# Reshaping a nanobody against a tail terminator

A proline on a loop of the tail terminator protein sits at the heart of this site, with a valine and an arginine following it and acidic residues on the helix just before it.

Target sequence: MFAYHAQVVRDWLDENMPVRVSTDVPKTRPAQLITIDSAPISSGYSGAKARVLARRRLIIYSWGANELDAYNLIEQTREWLLKLPGKGRGVHAVDIAGEPARRDDIESETRRFVMTVDVVMRSNP

Starting nanobody: QLQLVESGGGLVQAGGSMRLSCAASRNIANSNVGWHRQAPGKQRELVAKIDDVESKDADSVKGRFTISRDNTKNTVYLQMNSLKVEDTAVYYCAAWDSSEGGRYWGQGTQVTVSS

Predicted starting complex, target first:
């Protein structure tokens, strides 16, 4: 069985970063925030590898009061994600599938960056 | 540039309490602030954090540490209760500075818990 990848990543980032990390947008939003959304992925492993490895995709946003703050936040998030493999959390590898790009939230006028991350999950026996 | 100065560390007996302070060189009311610790031979770990909405402690200190802030003094506190020998470490505060973009660290304060 594979651990829920979004929860694993949320917990990892929440433990290591001073900002709030959430799998949804809170009703009362802090000035700085990381949100994590699951996304479908069209390819994975086959054969014997599929029993022990699974590829999962996350869409990660940083939210900030200004562009530089949001950018620095997503870059630090990227650094922490690259440290995640091998920490006993069921994550074998992390691939940055889409590097950070600016994606403001028009409705709230909040500065955001977005990053697409693939995680290779290792099954729990 | 944002400067952070930790204070309040020292020697305390197991079961005791201690309050650490992190004084900032300017206004940090909207900053995210975390307290981290590093024990000898171990990696630095987050033990508590606060944003403009709520605060949280880490599972490793579960219910024993409380972070708070006094924005009139540009200071963040860490109240540590029910201290254990394994809490012995150098304690650092870290903050995001939206003016300069990035995380800033203090120089640390030693906490030693004796049995």
């Amino acid at each position: 069985m594979f651990a829920y990848h979004a929860q694993v990543v949320r917990d990892w980032l929440d433990e290591n970063m001073p900002v709030r990390v959430s799998t949804d947008v809170p009703k009362t939003r802090p000035a700085q925030l990381i949100t994590i959304d699951s996304a479908p992925i069209s390819s994975g492993y086959s054969g014997a590898k599929a029993r022990v490895l699974a590829r999962r995709r996350l869409i990660i946003y940083s939210w900030g009061a200004n562009e530089l703050d949001a950018y620095n936040l997503i870059e630090q998030t990227r650094e922490w994600l690259l440290k995640l493999p091998g920490k006993g959390r069921g994550v074998h590898a992390v691939d940055i599938a889409g590097e950070p790009a600016r994606r403001d939230d028009i409705e709230s006028e909040t500065r955001r960056f977005v990053m697409t991350v693939d995680v290779v999950m290792r099954s729990n026996p | 540039q944002l400067q952070l100065v930790e204070s309040g560390g020292g020697l305390v007996q197991a079961g005791g309490s201690m309050r650490l302070s992190c004084a900032a060189s300017r206004n940090i009311a909207n900053s995210n602030v975390g307290w981290h610790r590093q024990a000898p031979g171990k990696q630095r770990e987050l033990v508590a954090k606060i944003d403009d909405v709520e605060s949280k402690d880490a599972d490793s200190v579960k219910g024993r540490f409380t972070i708070s802030r006094d924005n009139t003094k540009n200071t963040v506190y860490l109240q540590m209760n029910s201290l254990k020998v394994e809490d012995t470490a150098v304690y650092y505060c870290a903050a995001w500075d939206s003016s300069e973009g990035g995380r800033y660290w203090g120089q640390g304060t030693q906490v030693t818990v004796s049995s």

All structures and binding outcomes here are computed, not measured. Residues are numbered sequentially along each chain, without an antibody numbering scheme. Each variant is compared with the parent sequence, meaning the best design up to that point.

## Trp96Ile

Q: The binder's Trp96, in CDR3, lies against target Pro18, Val19, Asn72, Leu73 and Gln76. Rate Trp96Ile as positive, negative, or null for affinity.

A: Negative, the prediction says, and no reliable binding pose emerges. Isoleucine is probably too small to span the target's loop and helix as the indole ring does.

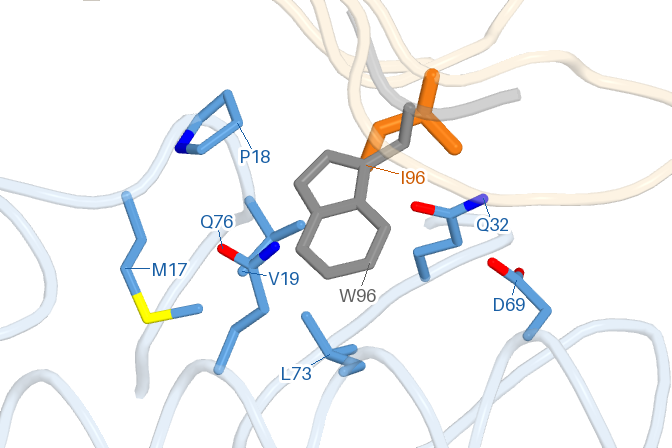
Trp96Ile is overlaid on the parent's pose near target Pro18, Val19 and Leu73, with the old side chain gray, the new one orange and target residues blue. These views use one predicted model apiece and draw its polar contacts as dashes; the text counts only contacts that most of the models share.

## Arg103Phe

Q: Arg103, in CDR3, touches target Pro18. Indicate whether Arg103Phe raises, lowers, or preserves binding.

A: It raises predicted binding and is carried forward. Phe103 meets target Pro18, Val19 and Gln76, while binder Trp96 leaves Pro18 and binder Ser98 gains a hydrogen bond to target Gln32. An uncharged ring plausibly suits this largely nonpolar patch better than arginine.

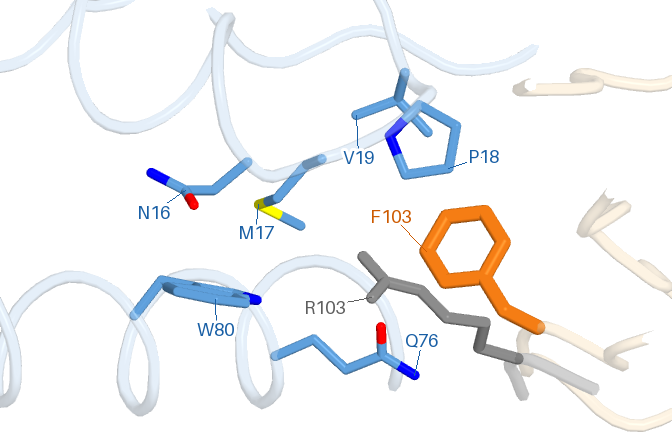
Arg103Phe is shown with target Pro18, Val19 and Gln76.

## Gly34Lys

Q: Gly34, in CDR1, only grazes target Pro18. How does Gly34Lys look for binding?

A: Poor; modelled binding deteriorates. Lys34 contacts target Pro18 and hydrogen-bonds to the backbone of Asp14 and Met17, but binder Lys49 loses its hold on target Pro18 and Val19. The two lysines may be competing for one site.

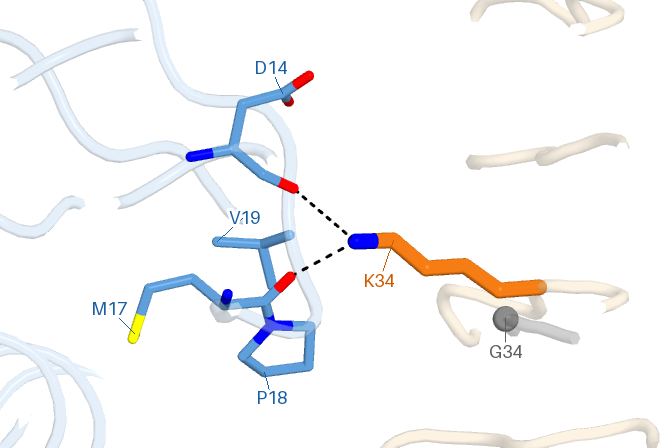
Gly34Lys is shown with target Asp14, Met17 and Pro18.

## Asp51Phe

Q: Asp51, in CDR2, forms a salt bridge with target Arg20 and rests on Pro30. Is Asp51Phe positive, negative, or null for affinity?

A: Strongly negative, by prediction, with no dependable placement of the binder. The likely cost is a lost charge pair, perhaps compounded by the ring's bulk.

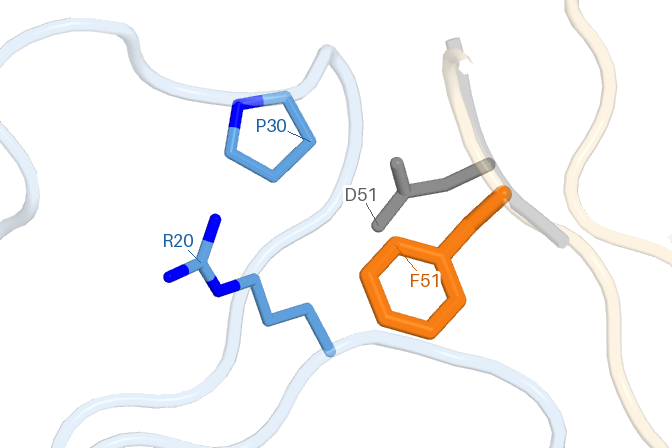
Asp51Phe appears beside target Arg20 and Pro30.

## Glu54Gly

Q: Glu54, in CDR2, also lies against target Arg20 in a salt bridge. Does Glu54Gly raise, lower, or preserve binding?

A: It roughly preserves computed binding, and the parent sequence stands. Gly54 hardly reaches the arginine, so this second salt bridge seems dispensable.

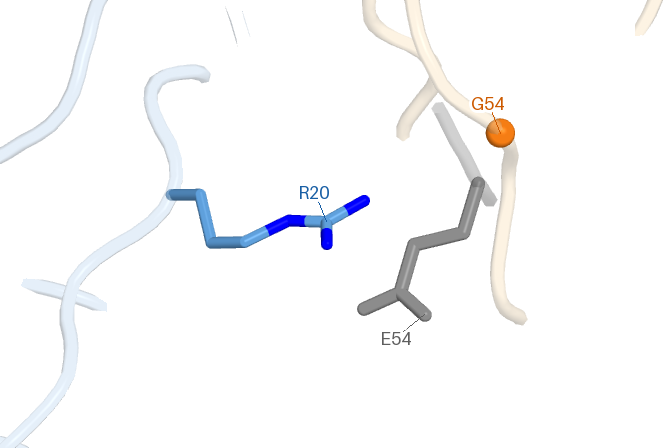
Glu54Gly appears beside target Arg20.

## Asp52Tyr

Q: Asp52, in CDR2, sits against target Pro30 and Ala31, hydrogen-bonding to the latter's backbone. How does Asp52Tyr look?

A: Poor; expected binding weakens, and the pose becomes uncertain. A large ring probably cannot reproduce aspartate's close fit to that backbone.

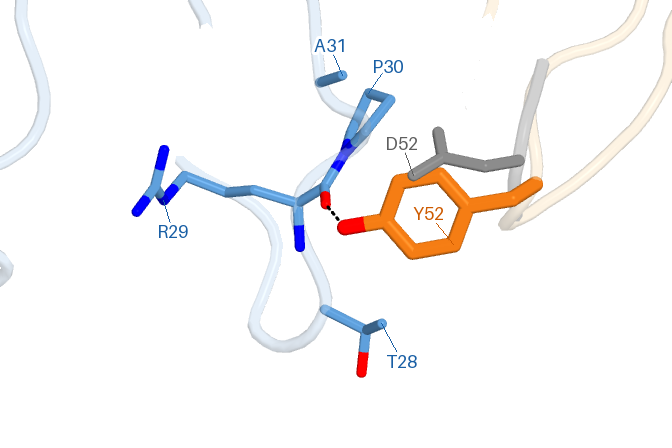
Asp52Tyr is drawn with the target loop from Thr28 to Ala31.

## Asn32Arg + Asp51Ile

Q: Asn32, in CDR1, touches target Val19 and hydrogen-bonds to Gln32, while binder Asp51 pairs with target Arg20. Rate Asn32Arg + Asp51Ile for affinity.

A: Strongly negative in the prediction, which yields no trustworthy pose. Removing the aspartate may again be costly, but the two changes cannot be separated.

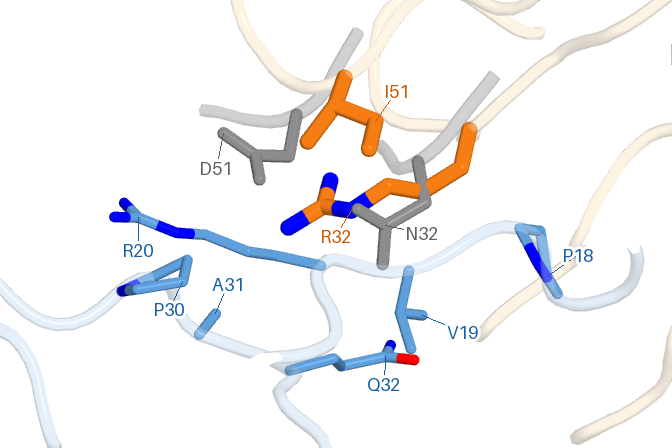
Asn32Arg + Asp51Ile is shown with target Val19, Arg20, Pro30 and Gln32.

## Glu54Gln

Q: Binder Glu54 offers its negative charge to target Arg20. Indicate whether Glu54Gln raises, lowers, or preserves binding.

A: It preserves predicted binding, more or less, and is not adopted. Gln54 still leans on the arginine without a salt bridge. As with glycine, the charge appears not to be missed.

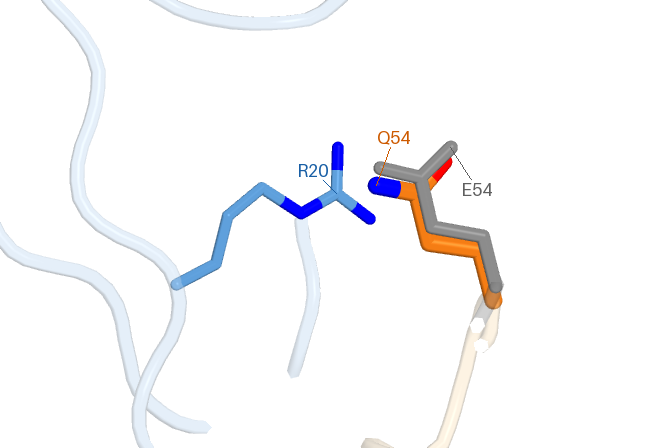
Glu54Gln is drawn with target Arg20.

## Val53Phe + Ser98Glu

Q: Val53, in CDR2, contacts target Thr28 and Pro30, and Ser98, in CDR3, hydrogen-bonds to target Gln32. How does Val53Phe + Ser98Glu look?

A: Poor; computed binding declines. Phe53 adds a contact with target Arg29, but Glu98 merely skims the surface. Binder Asp52 loses its contact with target Pro30 and its backbone hydrogen bond, and binder Trp96 loses target Gln76. Either change could be unsettling these neighbours.

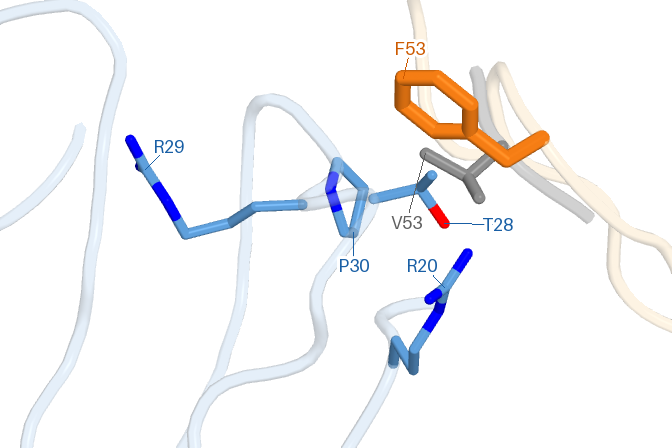
Val53Phe appears with target Thr28, Arg29 and Pro30.

## Asn32Tyr + Gly101Asn

Q: Binder Asn32 meets target Val19 and Gln32, while Gly101, in CDR3, brushes target Asn72 and Gln76. Rate Asn32Tyr + Gly101Asn for affinity.

A: Strongly negative, as modelled, and no convincing complex forms. Tyrosine may fit badly, or CDR3 may need glycine's flexibility; no contacts are available to decide.

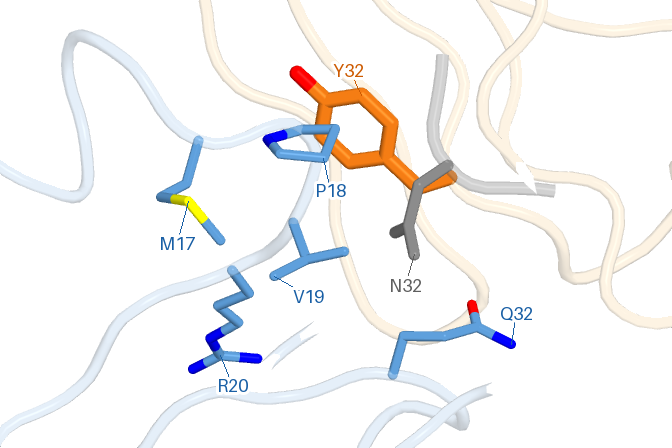
Asn32Tyr is shown with target Pro18, Val19 and Gln32.

## Asn32Phe

Q: Binder Asn32 sets a polar amide against target Val19 and bonds to Gln32. Does Asn32Phe raise, lower, or preserve binding?

A: It raises predicted binding greatly and enters the parent sequence. Phe32 covers target Pro18, Val19, Gln32 and Leu73. The backbone of binder Asn30 replaces Ser98 in bonding to target Gln32, and binder Phe103 leaves target Val19. Burial of nonpolar surface probably explains the gain, suggesting that the tyrosine variant suffered from its hydroxyl or from Gly101Asn.

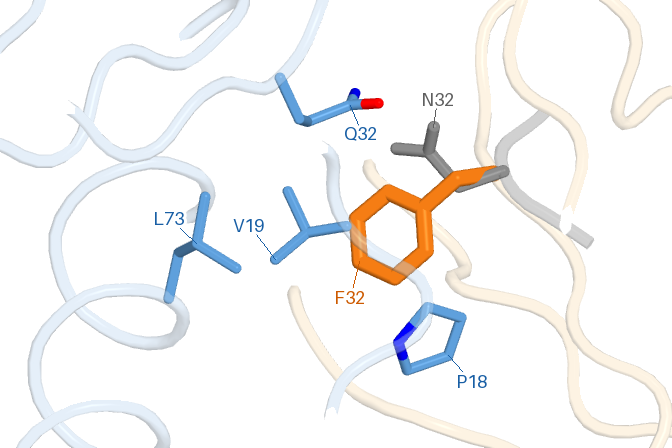
Asn32Phe is drawn with target Pro18, Val19, Gln32 and Leu73.

## Lys49Trp + Phe103Ser

Q: Lys49, in CDR2, forms a salt bridge with target Asp14, touches Pro18 and hydrogen-bonds to the backbone of Asp14, Met17 and Val19. Binder Phe103 contacts target Pro18 and Gln76. How does Lys49Trp + Phe103Ser look?

A: Promising: modelled binding improves, and both changes are kept. The pose shifts, bringing binder Trp49 and Phe32 against target Arg20, while Phe32 leaves target Gln32 and Leu73. Ser103 touches target Pro18 and hydrogen-bonds to Gln76. The binder's framework His36 now bonds to the backbone of target Asp14 and touches Glu15, perhaps taking over part of lysine's role.

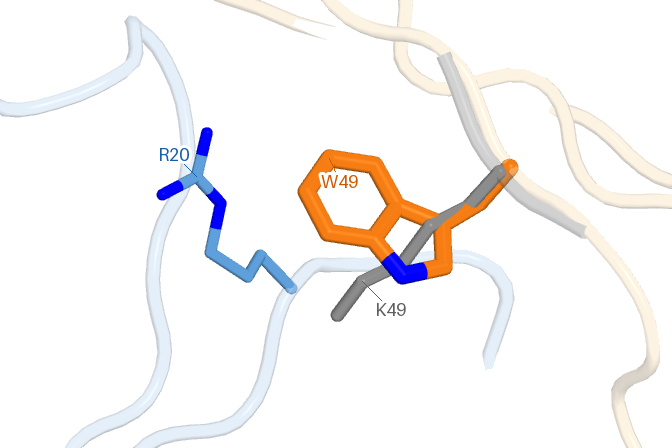
Lys49Trp appears beside target Arg20, with the old binder overlaid on the new pose.

## Trp49Lys

Q: Binder Trp49 rests on target Arg20. With Ser103 retained in the binder, rate Trp49Lys for affinity.

A: Strongly negative, by computation. Lysine recovers its salt bridge and backbone bonds, but binder His36 loses its contacts and binder Phe32 leaves target Arg20. This isolates tryptophan's value in this sequence: a broad ring against arginine, and the pose that comes with it, apparently outweigh several polar bonds.

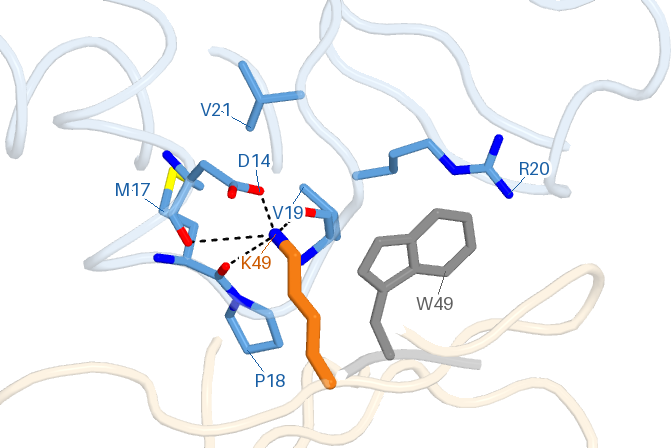
Trp49Lys is shown with target Asp14, Met17, Val19 and Arg20.

## Ser98Gly

Q: Binder Ser98 now lies against target Asp69. Indicate whether Ser98Gly raises, lowers, or preserves binding.

A: It approximately preserves expected binding, and serine stays. Gly98 scarcely meets the aspartate, suggesting that this contact contributes little.

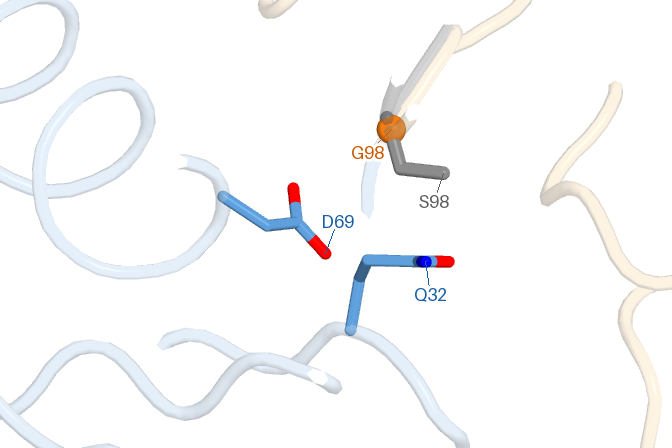
Ser98Gly appears with target Gln32 and Asp69.

## Ser98Tyr

Q: Ser98Tyr puts a much larger binder side chain at that same contact with target Asp69. How does it look?

A: Unremarkable, with predicted binding about unchanged and the parent sequence retained. Tyr98 keeps the contact, while binder Gln43 loses target Arg89. Position 98 probably has room to spare.

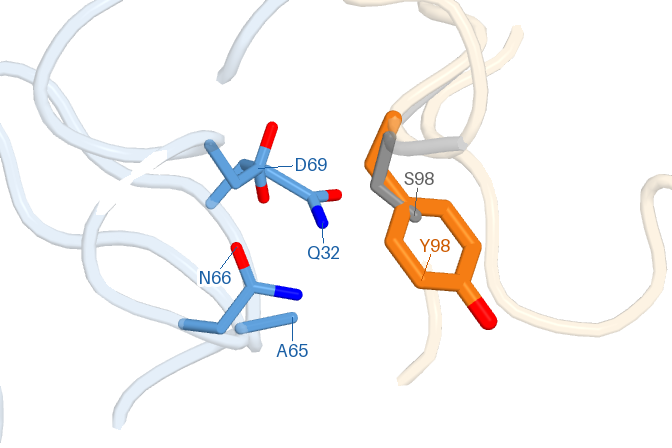
Ser98Tyr is drawn with target Asn66 and Asp69.

## Ala94Met

Q: Ala94, at the base of CDR3, touches target Pro18. Rate Ala94Met as positive, negative, or null for affinity.

A: Strongly negative, the model predicts. Met94 reaches target Asn16, Met17 and Pro18, and binder Ser98 gains hydrogen bonds. However, binder Gln43, Gly101 and Trp105 lose their links to target Arg89, Gln76 and Asn16, respectively. The longer side chain may wedge the surfaces apart.

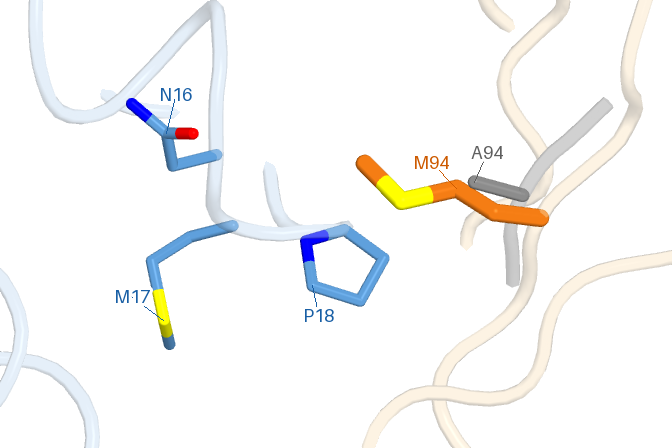
Ala94Met is shown with target Asn16, Met17 and Pro18.

## Asp52Gly + Gly102Pro

Q: Binder Asp52 holds target Pro30 and Ala31, while Gly102, in CDR3, lightly touches target Gln76. Does Asp52Gly + Gly102Pro raise, lower, or preserve binding?

A: It lowers computed binding sharply, leaving the pose unresolved. The lost aspartate hydrogen bond, a CDR3 stiffened by proline, or both could be responsible.

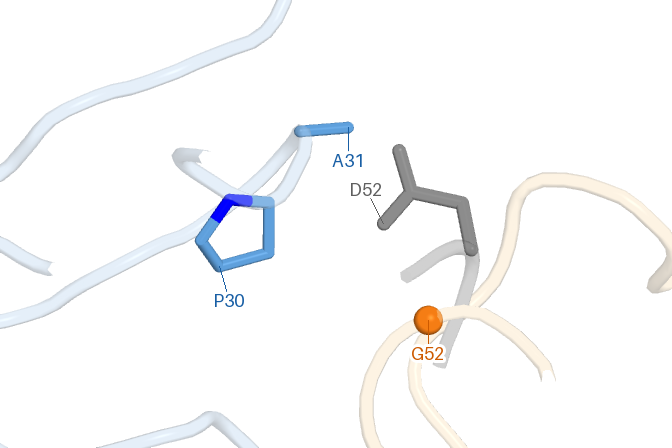
Asp52Gly is overlaid on the parent's pose beside target Pro30 and Ala31.

## What this target wants

The best design of the series carries Asn32Phe + Lys49Trp + Arg103Ser relative to the start. It is predicted to bind far better, with a confidently modelled interface.

Final sequence: QLQLVESGGGLVQAGGSMRLSCAASRNIANSFVGWHRQAPGKQRELVAWIDDVESKDADSVKGRFTISRDNTKNTVYLQMNSLKVEDTAVYYCAAWDSSEGGSYWGQGTQVTVSS

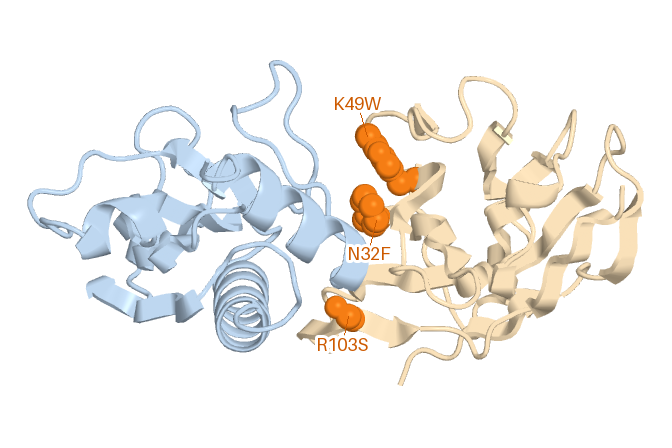
The final complex shows the target in pale blue, the binder in pale orange and side chains that differ from the start as orange spheres.

The predictions favor aromatic binder residues around the target's proline loop: Phe32 over target Pro18, Val19 and Arg20, Trp49 against target Arg20, and Trp96 reaching from target Met17 to the helix bearing Leu73. They also favor short acidic side chains in CDR2, with Asp51 pairing with target Arg20 and Asp52 bonding to the backbone of target Ala31. Binder position 103 is uncharged in the leading designs, though serine has no demonstrated benefit of its own. Binder positions 54 and 98 tolerate the single changes tried.

The predictions argue against long side chains at binder positions 34 and 94, rings in place of the aspartates at 51 and 52, a smaller residue at 96, and lysine at 49 alongside Ser103. New contacts tend not to pay when they loosen the rest of the interface.